Biochemist: The target is a DUF1579 domain-containing protein from an Alphaproteobacteria bacterium, and the binder is a nanobody.

Target sequence: MISRAITVSFFTALISGSALAQTPPALPEAAPGRVFCEQTVSYHLADPAIIPEPYRRFLGAWSDAAWDANTCAALIVDDVHPDGAASIVYVYGPMGPNSRVHGGVLHGTGIIRYNELRFQNSDGTQFTFRPAIADLVGHMTTPSGQTYEADFKKTF

Starting nanobody: EVQLVESGGGLVQPGGSLTLSCAASGFTISTHTMAWYRQAPGKKRELVAGIFINGTPEYMDSVKGRFTISRDNAKNSVYLQMNSLRAEDTAVYYCATYRAGFFLYSPDHDPDLWGQGTLVTVSS

The predicted pose of the binder on its target:
């Protein structure tokens, strides 16, 4: 039995041809948990082929980053829509042997415009990410104006 | 004018089902995390379910397995299917989102765009 999301049922009314024998794809299974910054993270990575070309370079998991000696960070961009809205998972946790950082996993929405992904936390902390060769360069700016920079390496 | 309009509330017996709808106008929901909140008399408003732009849902524990949130970006609408309703589900249900739309989800950050609400009453 093919599992269908509630969203599948209306289908096919528009399409004709032999391809109509194929059912809509099952909902993607969530990826098995992976560990970033000591956090177990689940995500739903979209097929790169359906991502609009100007945004495709942002898709994936970006890790091996630290905002400072104490704070590990990772970013997953798991989908991007044609208008530049991105589905993201932001991950942070302890870095180094003396870090007291309590980690977390935050799901959210960012916007890609002019080759820059942006989003913010509810406390006013702002994040930007720009491609640089094979990496994303991230900037985090706290409400007090403190600015951090980190290189995020492509994991996949 | 930017607005959210809920519909589908009503009186239902325990164990029954209802489908709530939320129609958005003046903006496209495709770029927004959308949520349902509810407020029972004398209680604080609480998040019931949210759905991210990639279709991933989240639910409060007490409704998992009974409620299903979904979105239809082509119809600019969000739905809440409520099954196995209980008396404690009685509340005004609100559709909500953030006008900006580009945030990390946080339980401490209340939405700033709200519908008028639709009343759900679960009683014999």
């Amino acid at each position: 039995m093919i599992s269908r999301a509630i969203t599948v049922s209306f289908f096919t009314a528009l399409i004709s041809g032999s391809a109509l024998a194929q059912t809509p794809p099952a909902l993607p299974e969530a990826a098995p948990g992976r560990v970033f910054c000591e956090q177990t993270v689940s995500y739903h990575l979209a097929d790169p082929a359906i991502i609009p070309e100007p945004y495709r370079r942002f898709l994936g998991a970006w890790s091996d980053a630290a905002w400072d000696a104490n704070t590990c960070a990772a970013l997953i961009v798991d989908d991007v829509h044609p208008d530049g809205a991105a589905s993201i998972v932001y991950v942070y946790g302890p870095m180094g042997p003396n870090s007291r950082v309590h980690g977390g996993v935050l799901h959210g929405t960012g916007i890609i415009r002019y080759n820059e992904l942006r989003f913010q936390n509810s406390d006013g902390t702002q994040f930007t990410f720009r491609p640089a060769i094979a990496d994303l360069v991230g900037h985090m700016t706290t409400p007090s104006g403190q600015t951090y920079e980190a290189d995020f390496k492509k994991t996949f | 004018e930017v607005q959210l309009v809920e519909s589908g509330g009503g009186l239902v017996q325990p164990g029954g089902s209802l489908t709530l709808s939320c129609a958005a106008s003046g903006f496209t929901i495709s770029t927004h995390t959308m949520a349902w909140y509810r407020q029972a008399p004398g209680k604080k408003r609480e998040l019931v379910a949210g759905i991210f732009i990639n279709g991933t849902p989240e639910y409060m524990d007490s409704v998992k397995g009974r409620f299903t949130i979904s979105r239809d970006n082509a119809k600019n609408s969000v739905y809440l299917q409520m099954n196995s309703l209980r008396a404690e589900d009685t509340a005004v249900y609100y559709c909500a989102t953030y006008r900006a739309g580009f945030f990390l989800y946080s339980p401490d950050h209340d939405p700033d765009l709200w519908g008028q609400g639709t009343l759900v009453t679960v009683s014999s």

Where do they meet?

Structural biologist: Mostly on the target's strands, around Asp79 to Tyr90, Leu106 to Ile111 and Phe119 to Asn121. CDR2 lies against the strand faces, while CDR3 pairs with their backbone. Numbering is sequential along each chain, not an antibody scheme. All structures and outcomes here are predicted, not measured.

Biochemist: What does the binder edit Phe102Met do in the first round?

Structural biologist: It ranks far lower. Phe102 in CDR3 rests against the target's Thr109, Gly110 and Ile111 and shares a backbone hydrogen bond with Gln120. With methionine there is no reliable placement for the nanobody, perhaps because a flexible, unbranched chain fits this patch poorly.

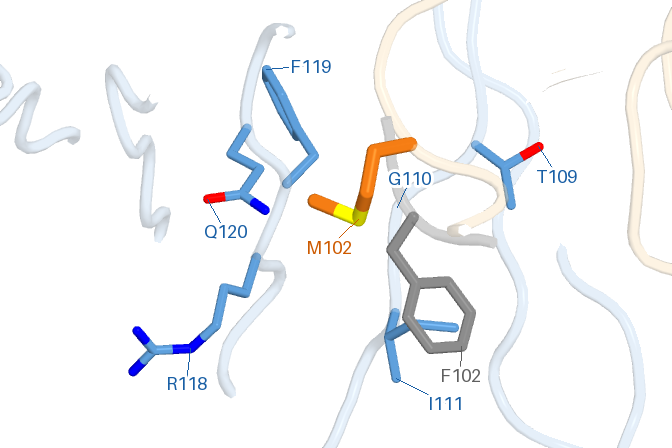
Phe102Met near target Thr109, Ile111 and Gln120, with the old side chain gray, the new one orange and target residues blue. Here and below, any dashes link polar atoms that lie close in one sampled model; the text follows the consensus of the predictions, so the two can differ.

Biochemist: And Tyr105Ile, further along CDR3?

Structural biologist: That ranks far lower than the start. Tyr105 pairs its backbone with target His107, and the variant's binding mode is uncertain. Isoleucine could make the same bond, so that contact does not explain the loss.

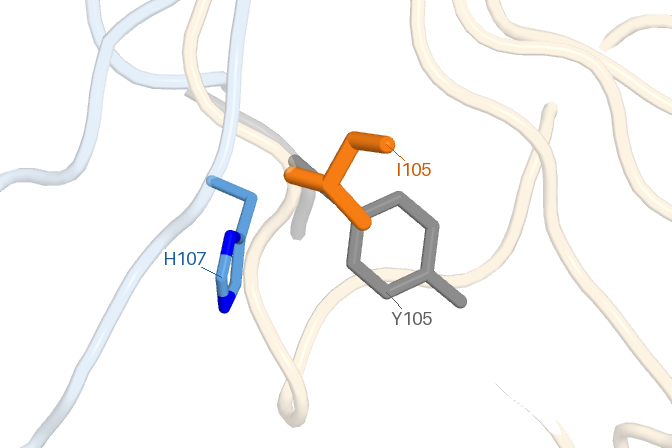
Tyr105Ile beside target His107.

Biochemist: What about Phe52Asn in CDR2?

Structural biologist: It ranks lower. Phe52 leans on target His107, and a small polar amide probably cannot replace the ring's broad surface. No dependable complex emerges.

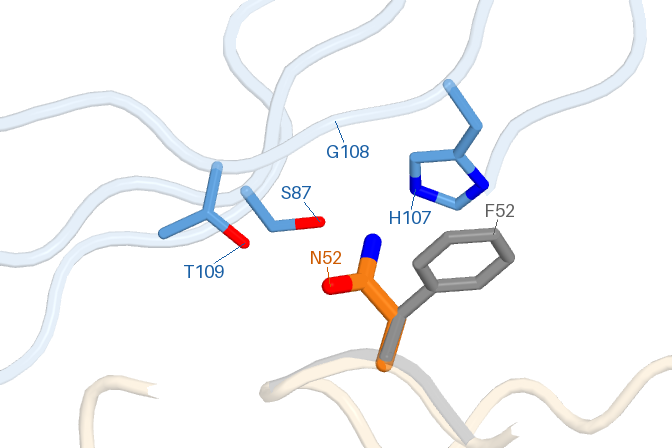
Phe52Asn laid onto the earlier pose, near target Ser87 and His107.

Biochemist: How does Asn54Ser + Phe102Asn fare?

Structural biologist: Far lower, without a settled pose. Asn54 in CDR2 touches target Asp79 and Ser87, hydrogen bonding to the latter. Serine may fall short, and asparagine at 102 gives up hydrophobic surface, but either edit could be responsible.

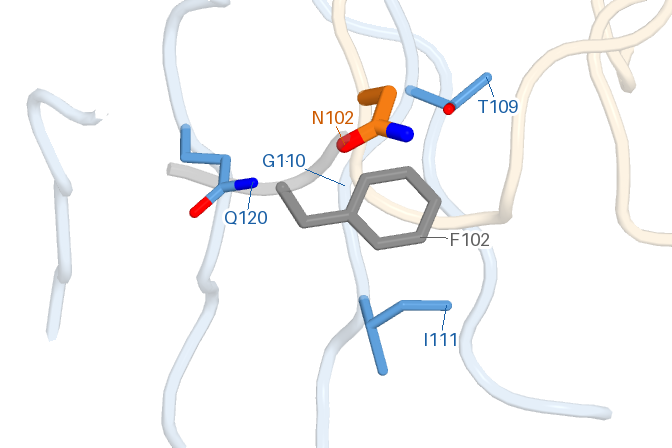
Phe102Asn near target Thr109, Gly110, Ile111 and Gln120.

Biochemist: And Ile53Phe + Asn54Gly?

Structural biologist: The pair ranks far lower. Ile53 nestles among the target's His81, Ala85, Ala86, Ser87 and Thr109, with a backbone hydrogen bond to His81. The new contacts are uncertain, but a ring may crowd that space, and glycine removes the side chain that meets Ser87.

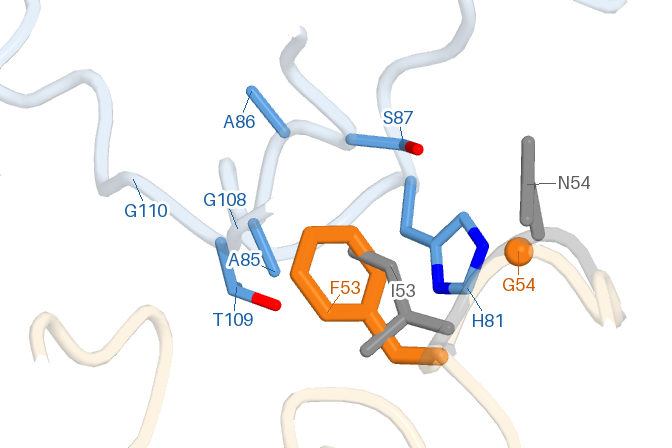
Ile53Phe + Asn54Gly laid onto the earlier pose, near target His81, Ala85 and Ser87.

Biochemist: What happens with Ile53Leu + Ser106Lys?

Structural biologist: It also ranks far lower, and cannot be placed reliably. Leucine branches differently, which may spoil the fit at 53. However, Ser106 in CDR3 only grazes target Ser122, and a long, charged lysine there could also interfere.

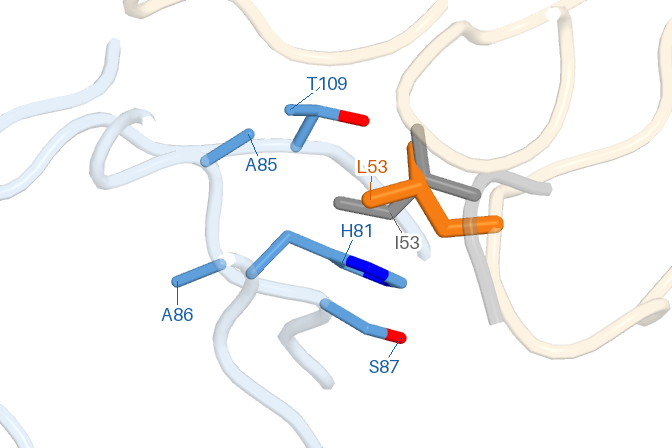
Ile53Leu among target His81, Ala85, Ser87 and Thr109.

Biochemist: What does Phe52Val do?

Structural biologist: The design ranks far lower, with no clear docking. Valine is hydrophobic but short. Together with the asparagine result, this suggests that covering target His107 takes a ring's reach or flatness.

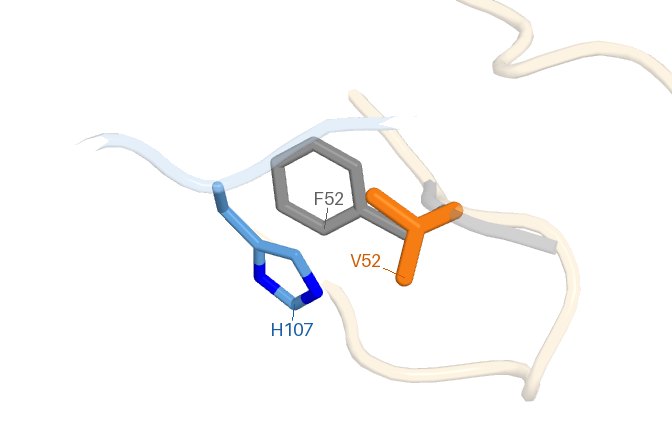
Phe52Val laid onto the earlier pose, beside target His107.

Biochemist: And the binder's His109Gly?

Structural biologist: Far lower, so the start remains the best design so far. This CDR3 histidine rests on target Ser122. Glycine removes that side chain and may loosen the loop, and the binding mode becomes uncertain.

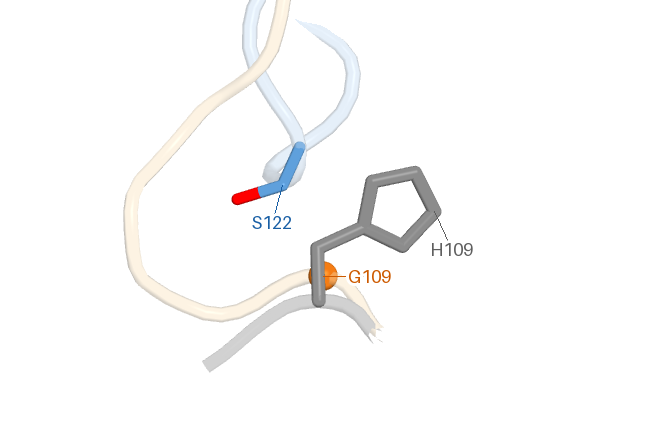
His109Gly laid onto the earlier pose, beside target Ser122.

Biochemist: How about Ala100Thr + Pro107Arg?

Structural biologist: It ranks higher, and both edits carry forward. Neither CDR3 position holds a steady target contact before or after, so direct contacts do not explain it. Elsewhere, binder Thr56 now meets target His44, and binder Pro57 meets target Leu27. A change in loop shape is plausible, but neither edit can be credited alone.

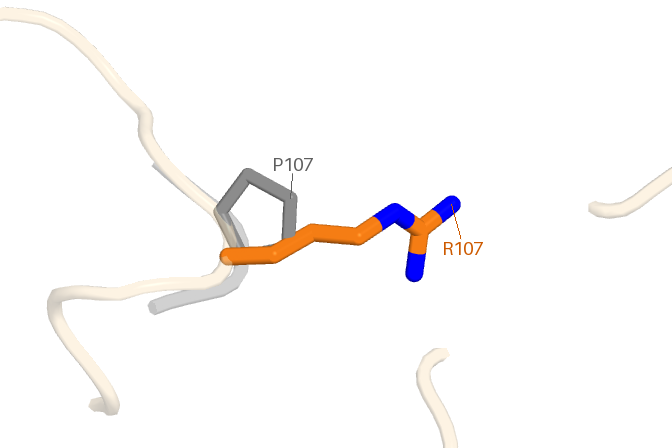
Pro107Arg, with no target residue close enough to draw.

Biochemist: On that background, what does Ser30Ile + Asn54Tyr give?

Structural biologist: A far lower rank and no trustworthy pose. Ser30 in CDR1 has a backbone hydrogen bond to target His81, while Asn54 sits against target Asp79 and Ser87. Both replacements are bulkier and may crowd this edge of the site.

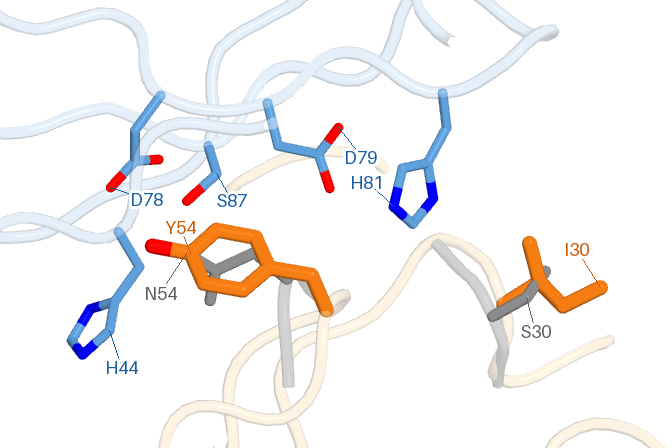
Ser30Ile + Asn54Tyr laid onto the earlier pose, near target Asp79, His81 and Ser87.

Biochemist: And Thr33Tyr + Phe103Lys?

Structural biologist: This ranks far higher and becomes the best design so far. Lys103 in CDR3 keeps phenylalanine's backbone bond with target Thr109 and its contact with Gln120, and adds packing and a hydrogen bond to Ser122. A long chain with a polar tip seems to suit those polar neighbors. In CDR1, Thr33 only brushes target Thr109 and Tyr33 has no steady contact, though it could contribute indirectly. The pose shifts too: binder Asn54 regains its hydrogen bond to Ser87, while binder Ser30 loses its bond to His81 and Pro57 leaves Leu27.

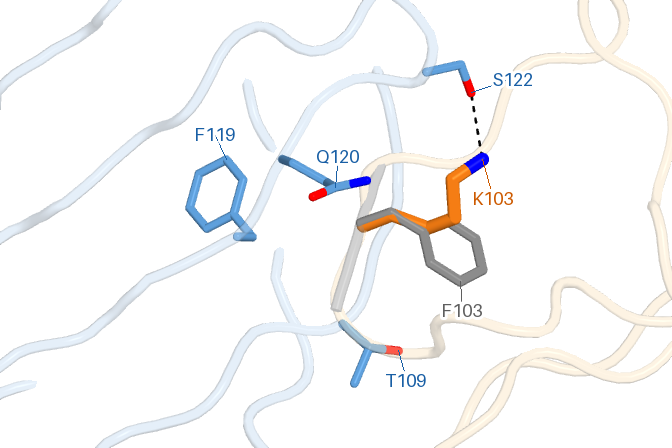
Phe103Lys near target Thr109, Gln120 and Ser122.

Biochemist: What does Phe102Val do from there?

Structural biologist: It ranks higher and is kept. In a shifted pose, valine still touches target Gly110 and Ile111 and gains Phe119, while the Thr109 contact and the backbone bond with Gln120 drop away. A compact, branched side chain favors strand geometry, which might explain the contrast with methionine, although the backgrounds differ.

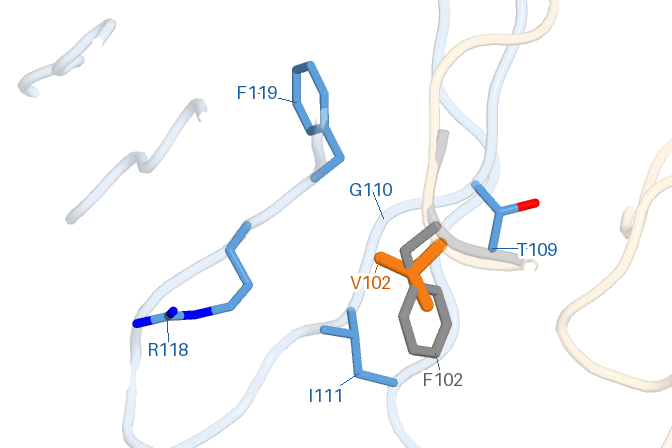
Phe102Val with the old binder laid onto the new pose, near target Gly110, Ile111 and Phe119.

Biochemist: And Asn54Tyr by itself?

Structural biologist: It ranks far lower, with the complex left uncertain. This round isolates position 54. Asparagine fits against target Asp79 and hydrogen bonds to Ser87, and tyrosine is probably too large to do likewise.

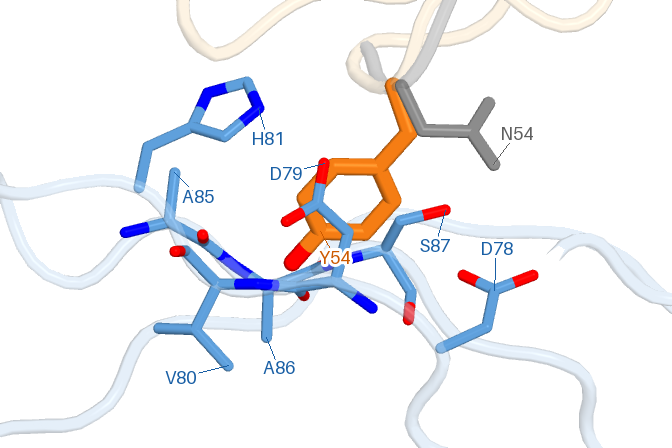
Asn54Tyr laid onto the earlier pose, near target Asp79, His81 and Ser87.

Biochemist: What about Asn54Trp + Leu104Gly?

Structural biologist: Far lower, and no convincing placement. Leu104 in CDR3 reaches the target's Tyr90, Leu106, Phe119 and Asn121 and pairs its backbone with Gln120. Glycine would vacate that largely hydrophobic pocket, while tryptophan may crowd Asp79 and Ser87.

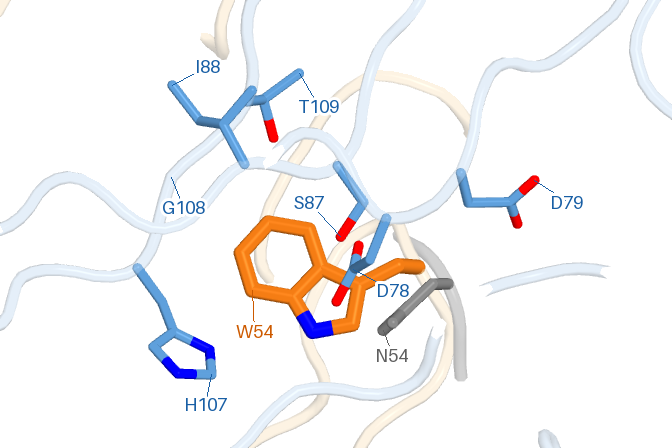
Asn54Trp laid onto the earlier pose, near target Asp79 and Ser87.

Biochemist: How does Thr56Val + Tyr59Ala compare?

Structural biologist: It ranks about the same, so these CDR2 edits are not kept. The pose shifts, and valine retains threonine's contact with target His44 without the hydrogen bond, suggesting that bond matters little. Position 59 has no persistent contact either way.

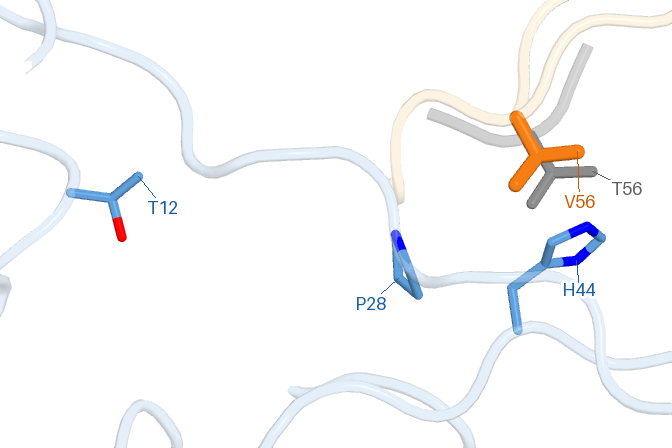
Thr56Val near target Thr12, Pro28 and His44.

Biochemist: And Gly101Asn + Asp110Ser in CDR3?

Structural biologist: The rank is far lower, and the pose is unresolved. Gly101 only skims target Thr109 and Asp110 has no steady partner on the target, so contacts explain little. The loop's shape may depend on either residue.

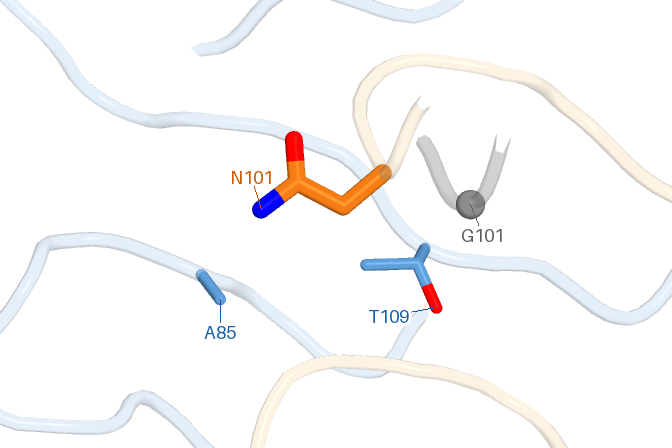
Gly101Asn near target Ala85 and Thr109.

Biochemist: What comes of Leu104Ile + Arg107Met?

Structural biologist: It ranks far lower, with no reliable arrangement. Isoleucine branches closer to the backbone and may fit poorly among target Tyr90, Leu106 and Phe119. Arg107 makes only glancing contact with target Val8, but its replacement could matter too.

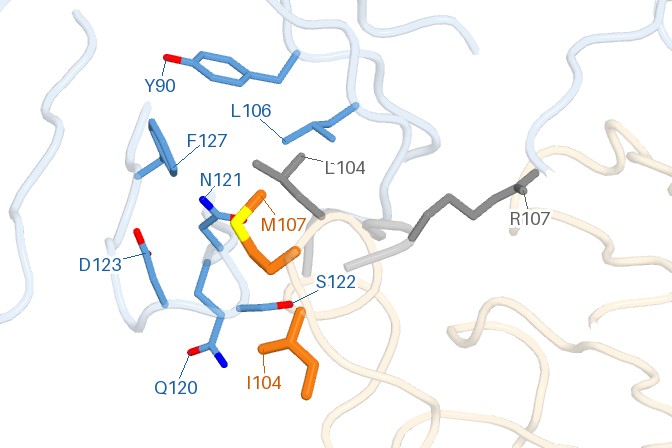
Leu104Ile + Arg107Met laid onto the earlier pose, near target Tyr90, Leu106 and Asn121.

Biochemist: Which design is best overall?

Structural biologist: The one carrying Thr33Tyr + Ala100Thr + Phe102Val + Phe103Lys + Pro107Arg. It ranks far higher than the start, and its interface is predicted with confidence.

Final sequence: EVQLVESGGGLVQPGGSLTLSCAASGFTISTHYMAWYRQAPGKKRELVAGIFINGTPEYMDSVKGRFTISRDNAKNSVYLQMNSLRAEDTAVYYCATYRTGVKLYSRDHDPDLWGQGTLVTVSS

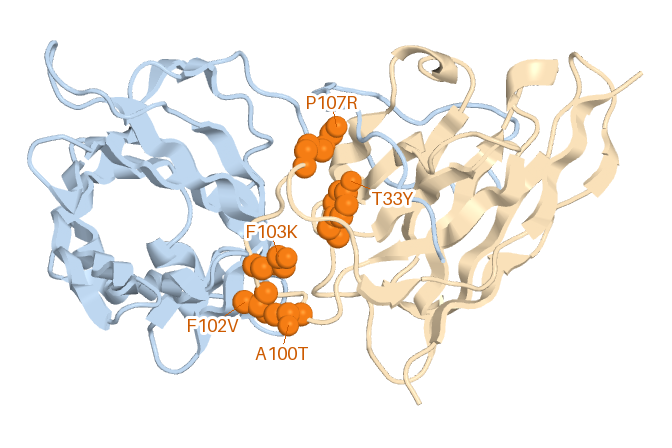
The whole final complex, with the target pale blue, the binder pale orange and side chains that differ from the start as orange spheres.

Biochemist: So what does this target want from a binder?

Structural biologist: The predictions favor a CDR3 whose backbone at 103, 104 and 105 pairs with target Thr109, Gln120 and His107, respectively. Along that stretch they favor compact valine at 102, lysine at 103 reaching target Ser122, leucine at 104 in the hydrophobic pocket and tyrosine at 105, with histidine retained at 109. In CDR2 they favor an aromatic ring at 52 against target His107, isoleucine at 53, and small, polar asparagine at 54 bonding to target Ser87.

They disfavor bulk at 54, small side chains at 52, methionine at 102, isoleucine at 105 and glycine at 109. The preferences at 53, 103 and 104 rest on paired edits and are less certain. Even CDR3 positions with little target contact deserve care, since editing them moves the predicted ranking in both directions.